User: How can a nanobody grip a mostly helical surface where acidic side chains border an aromatic, water-shunning patch? The target is a DUF1700 domain-containing protein from Pediococcus acidilactici.

Target sequence: MHEYIDELKSHLTELTAEEQLDVINFYTEYLADAGIETYAAAVDKLGTPVQLARKVLADYSIKASQTMDDTCAQT

Starting nanobody: QVQLVESGGGLAQAGGSLRLSCAASGRTLSDYSMAWFRQPPGKEREFVAAGSRSSGRTYYADSVKGRFTISRDNAKNTVYLQMNSLKPEDTAVYYCAAAKDLFRLLLGNGLYWGQGTQVTVSS

Backbone model:
Amino acid sequence: MHEYIDELKSHLTELTAEEQLDVINFYTEYLADAGIETYAAAVDKLGTPVQLARKVLADYSIKASQTMDDTCAQT
Amino acid sequence: QVQLVESGGGLAQAGGSLRLSCAASGRTLSDYSMAWFRQPPGKEREFVAAGSRSSGRTYYADSVKGRFTISRDNAKNTVYLQMNSLKPEDTAVYYCAAAKDLFRLLLGNGLYWGQGTQVTVSS
């Protein structure tokens, strides 16, 4: 279980640390809710970590056009 | 169990400004990432802006970047969308949305939605 999630995180280095945590928290909860406890079952449901990471990165690219710089972080 | 209520919509002239508010109740906004979406007449609902709950990082659709600003006031449990340099194509029903994190907002998964507020921009 955590091996799948750790591998997924390793393919998300293009995202910020906060964005990586958001993704990791989502899929950790998803697998727990589905009762999926093995790496093989996770791959069967979601694809390999590399395949899933590609979909995640595409979602960020499609939905958000640009990351604001730090001066906009606290408005 | 968060309830969201938008306000501040209405009629504006092209080049004008409006500020939308989204008041939350039932839960504190500090636990949620917040976003604004809009649905133009005859079109699908589209992303406008989002703010994460922890870093204050903000994201904007290309069509509104530089003109709209999302912000929050945790003391008032309210999120805002400041809309400047309005154009007729900004005419839409604007929706406030909340989720546990930004990724859920982007997926449209597990969102809490407000009722929407109409913004109309005349030329």

Advisor: It has to cover the nonpolar patch while giving nearby charges partners to replace the water they lose. Here the binder's CDR2 loop meets target E18 and E19, while CDR3 lies over target V23, F26, Y27, V56 and Y60, flanked by D22 and E29. Numbering is sequential along each chain, not an antibody scheme. All structures and outcomes here come from comparing predictions, with nothing measured.

User: What does R104→V in CDR3 do?

Advisor: Predicted affinity is far lower. Arginine lies against target F26 and forms a salt bridge with E29. Valine has neither the reach nor the charge, which may explain why this variant cannot be placed reliably.

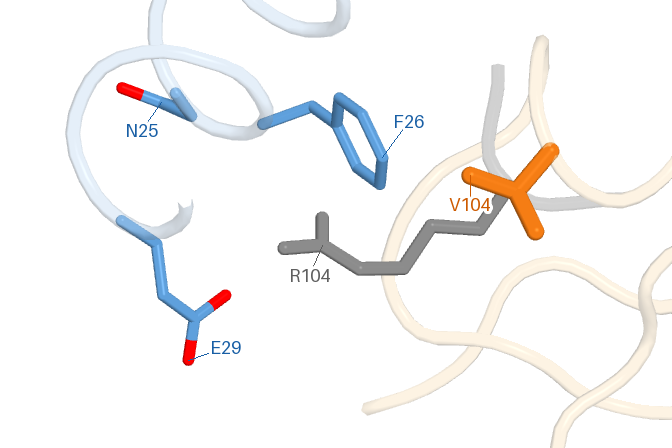
R104→V is overlaid on the earlier pose, with the old side chain gray, the new one orange and target N25, F26 and E29 blue. Each close-up shows one of several predicted models, with close polar atoms joined by dashes; the text goes by what most predictions agree on, which may be fewer bonds.

User: And S55→Y in CDR2?

Advisor: The modelled interaction is essentially unchanged. Serine's hydrogen bond to target E18 disappears, tyrosine finds no lasting partner, and binder N109 leaves target F26. That bond seems dispensable, perhaps because binder S52 and S54 also hold E18. The starting design remains the running best.

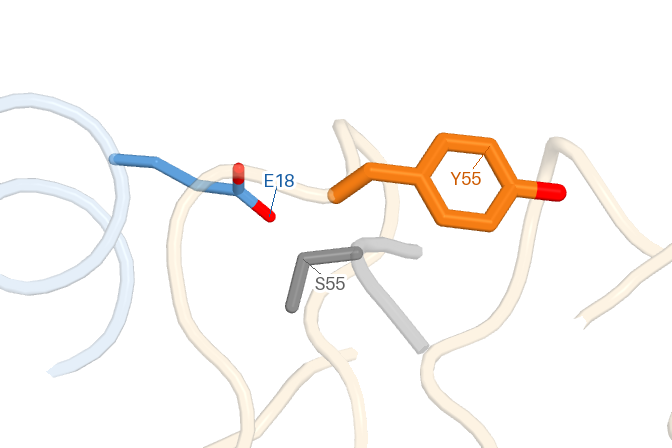
S55→Y is shown beside target E18.

User: What about R53→T/K100→G/L102→V, across both loops?

Advisor: This variant scores far below the start. The original residues only graze target E18, E29 and D22, respectively, so their contacts do not explain the drop. The new pose is uncertain, and no single change can be blamed.

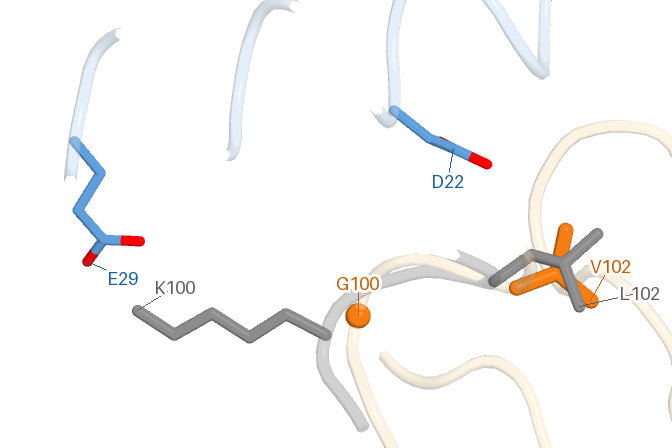
K100→G and L102→V are overlaid on the earlier pose near target D22 and E29.

User: How does F103→W in CDR3 fare?

Advisor: It is predicted to destabilize the complex greatly. Phenylalanine nestles among target D22, V23, F26, Y27, V56 and Y60. Tryptophan yields no dependable pose, suggesting that its double ring is too bulky for this pocket.

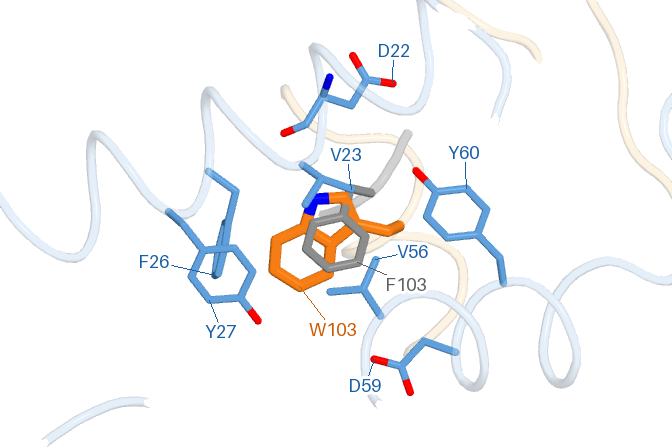
F103→W is overlaid on the earlier pose among target V23, F26, Y27, V56 and Y60.

User: And L107→F, further along CDR3?

Advisor: The modelled interaction gets weaker. Leucine rests against target F26, whereas the variant's placement is uncertain. A flat, rigid ring may fit there less well than a branched chain.

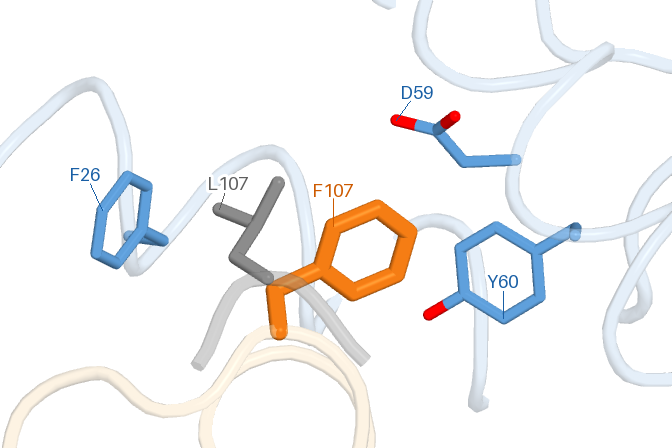
L107→F appears with target F26, D59 and Y60.

User: What happens with R53→K in CDR2?

Advisor: Predicted affinity stays about level, and the change is not kept. Both side chains are positive, and both merely brush target E18.

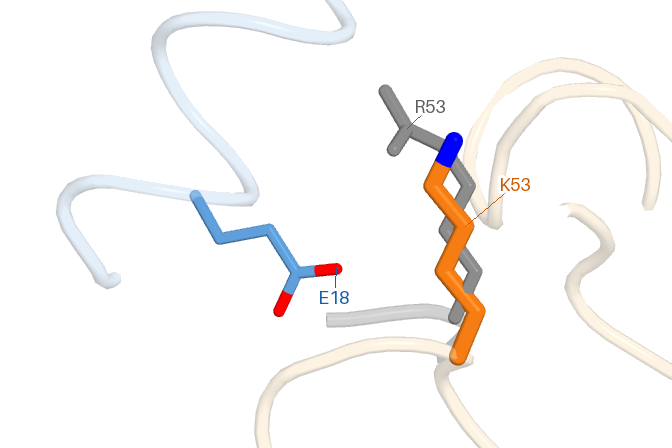
R53→K is shown near target E18.

User: What about L102→V alone?

Advisor: It is expected to be a stronger binder and becomes the running best. Either residue only skims target D22, while binder F103 loses contact with D22 and binder N109 with target F26, so the contacts do not explain the gain. The earlier triple's drop probably involves its other changes.

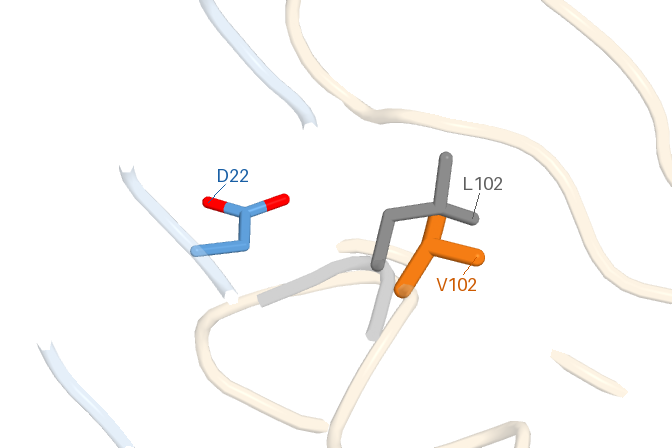
L102→V is shown near target D22.

User: With V102 in place, what does R104→G do?

Advisor: The variant scores far below the running best and has no reliable pose. Glycine removes the side chain that covers target F26 and pairs with E29. Together with the valine result, this suggests that arginine's length, charge or both matter.

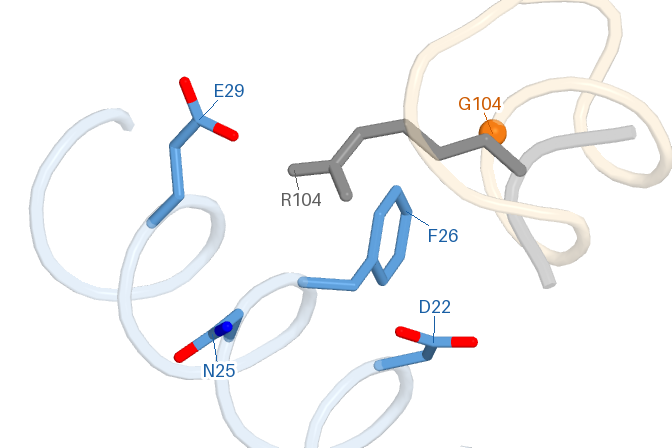
R104→G is overlaid on the earlier pose near target F26 and E29.

User: How about Y59→S in CDR2?

Advisor: Predicted affinity falls sharply. Tyrosine hydrogen-bonds to target E19 and leans on target Y60 and A64. Serine leaves the pose unresolved; it keeps a hydroxyl but presumably cannot span the same distance.

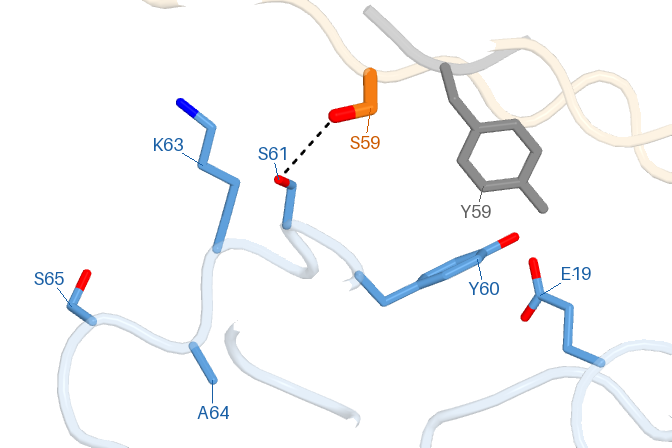
Y59→S appears with target E19, Y60 and A64.

User: And Y59→R?

Advisor: The modelled interaction gets much weaker. Arginine forms a salt bridge with target E19, touches target Y60 and hydrogen-bonds to its backbone, but the pose shifts and this position loses target A64. Pairing charges apparently cannot replace the fit of tyrosine's ring.

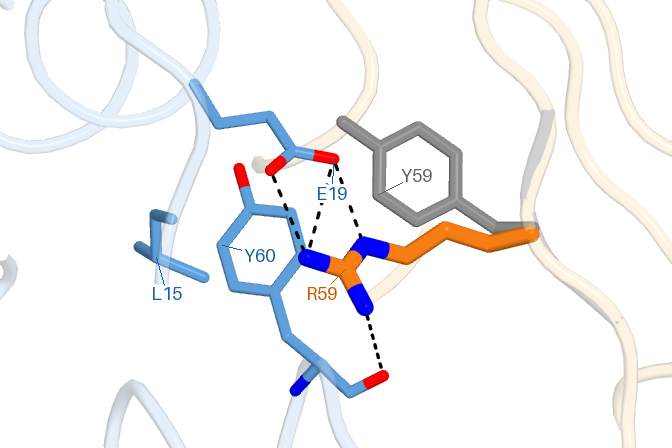
Y59→R is shown with the old binder overlaid on the new pose, near target L15, E19 and Y60.

User: What comes of R57→L/Y59→R/L107→H?

Advisor: This is expected to be a far weaker binder, with no settled placement. In the running best, R57 forms a salt bridge with target E19, Y59 hydrogen-bonds to that same glutamate, and L107 touches target F26. Y59→R is damaging alone, so the cost of the other changes is unknown.

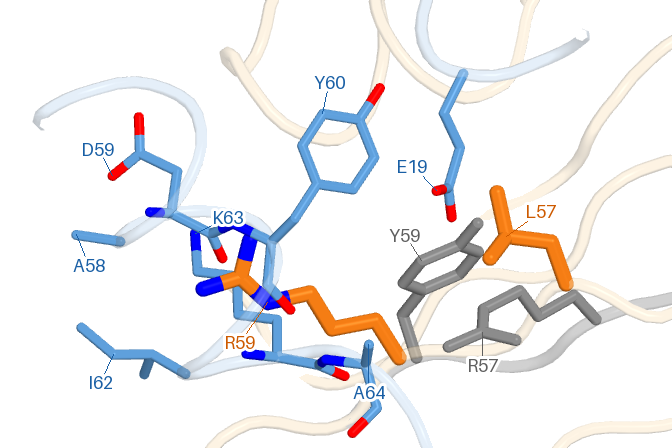
Y59→R and R57→L are overlaid on the earlier pose near target E19, Y60 and A64.

User: And S54→G/V102→I/L106→I?

Advisor: Together they are predicted to destabilize the complex severely. Beforehand, binder S54 hydrogen-bonds to target E18, V102 grazes target D22, and L106 sits against target Y60 and K63, its backbone bonding to K63. Isoleucine's branching near the backbone might disturb that fit, but the pose is uncertain and the changes are not separated.

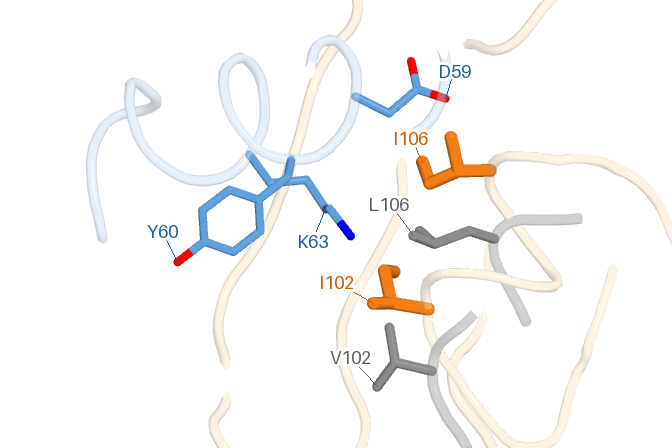
L106→I and V102→I appear with target D59, Y60 and K63.

User: What does Y59→N give?

Advisor: Much lower predicted affinity, and no trustworthy pose. Asparagine can hydrogen-bond, but probably cannot reach target E19 while covering target Y60 and A64. Like serine and arginine, it lacks the aromatic ring this position seems to need.

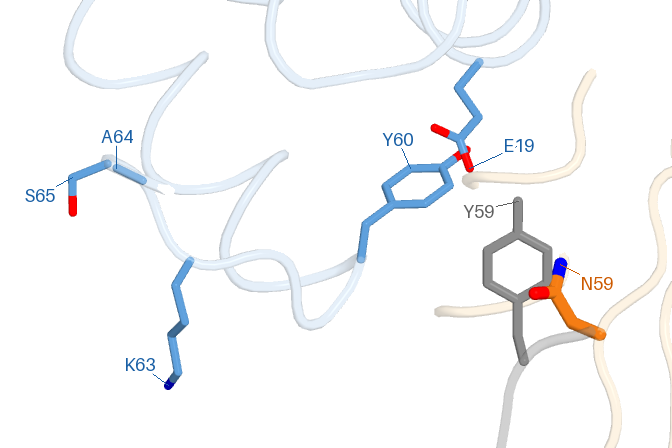
Y59→N is shown with target E19, Y60 and A64.

User: How does F103→V compare?

Advisor: It scores far below the running best. Valine touches target D22, V23, F26 and Y60 but no longer reaches Y27 or V56. It probably underfills the pocket that tryptophan seems to crowd.

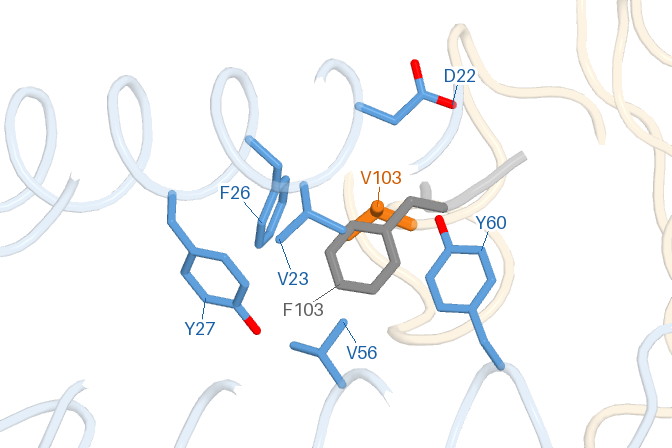
F103→V appears among target D22, V23, F26, Y27, V56 and Y60.

User: What about D101→E in CDR3?

Advisor: The modelled interaction weakens greatly. Aspartate already lies against target D22, negative beside negative. Glutamate keeps that charge and adds length, which may worsen repulsion or crowding, though there is no reliable pose to confirm it.

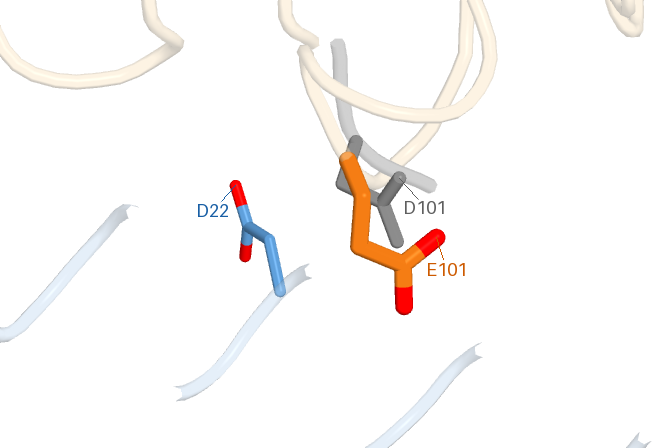
D101→E is shown beside target D22.

User: And S55→N/F103→W/L106→E?

Advisor: Predicted affinity is far lower, and the placement is unclear. The changes affect serine's hydrogen bond to target E18, the ring in the pocket, and leucine's contact with target Y60 and K63. F103→W alone could account for the drop, so this says little about the others.

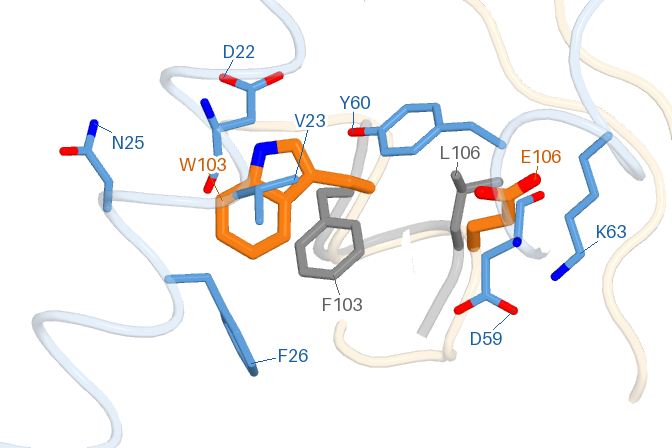
F103→W and L106→E are overlaid on the earlier pose near target V23, F26, Y60 and K63.

User: What does S54→G/D101→S/F103→Y do?

Advisor: It is predicted to stabilize the complex and becomes the running best. G54 hydrogen-bonds to target E18 through its backbone. S101 still touches target D22, without the like charge. Y103 keeps phenylalanine's pocket contacts and adds a hydrogen bond to target Y27, while binder N109 returns to target F26. Charge relief and the new bond are plausible causes, but neither is isolated.

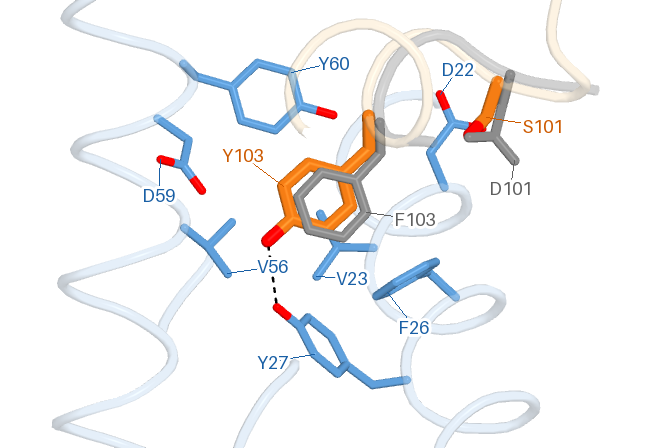
F103→Y and D101→S appear with target D22, F26, Y27, D59 and Y60.

User: On that background, what about R53→S?

Advisor: The modelled interaction gets stronger, and the change is kept. Arginine only brushes target E18, and serine has no consistent target contact. Elsewhere, binder Y103 now touches and hydrogen-bonds to target D59, while binder N109 leaves target F26. The benefit may be indirect, through how the loops settle.

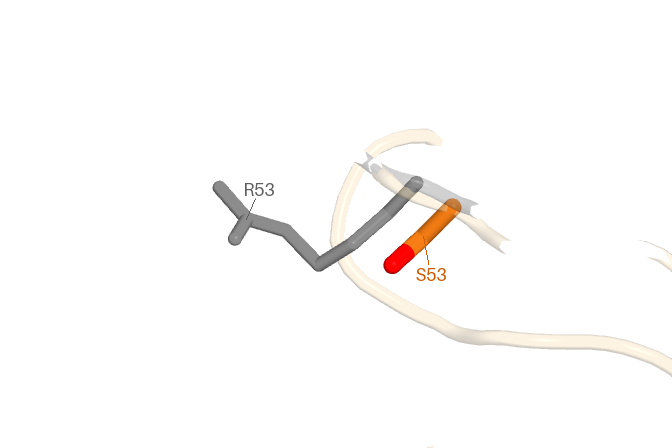
R53→S is shown with no target residue close enough to draw.

User: Which design is best overall?

Advisor: The one carrying R53→S/S54→G/D101→S/L102→V/F103→Y. It scores far above the start, and its interface is predicted with confidence.

Its sequence: QVQLVESGGGLAQAGGSLRLSCAASGRTLSDYSMAWFRQPPGKEREFVAAGSSGSGRTYYADSVKGRFTISRDNAKNTVYLQMNSLKPEDTAVYYCAAAKSVYRLLLGNGLYWGQGTQVTVSS

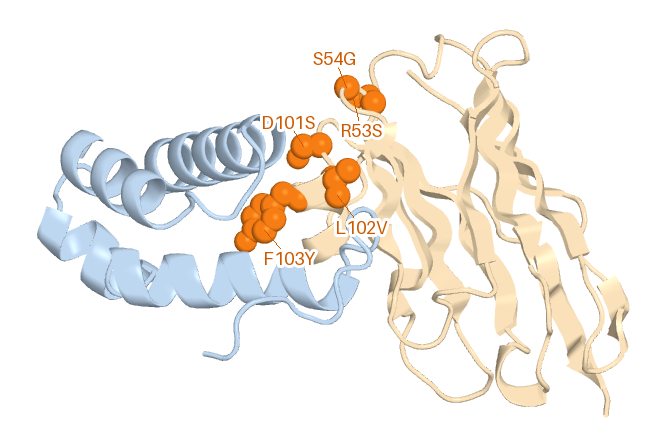
The whole final complex shows the target in pale blue, the binder in pale orange and the side chains that differ from the start as orange spheres.

User: What does this target want from a binder?

Advisor: The predictions favor a single aromatic ring at binder position 103, within the pocket of target V23, F26, Y27, V56 and Y60, where tyrosine can also hydrogen-bond to Y27 and D59. They favor tyrosine at binder 59, linking target E19 with Y60 and A64, and arginine at binder 104, spanning target F26 and E29. Binder L106 and L107 extend the nonpolar contact, although 106 is never changed alone.

Around that core, the best design holds target E18 with small CDR2 residues and target E19 with binder R57. Serine at binder 53 and valine at 102 each raise predicted affinity despite little direct contact. A small neutral residue at binder 101 appears to suit target D22, though that evidence comes from a combined change.

The predictions argue against tryptophan or valine at binder 103, losing the ring at 59, short uncharged residues at 104, phenylalanine at 107 and glutamate at 101.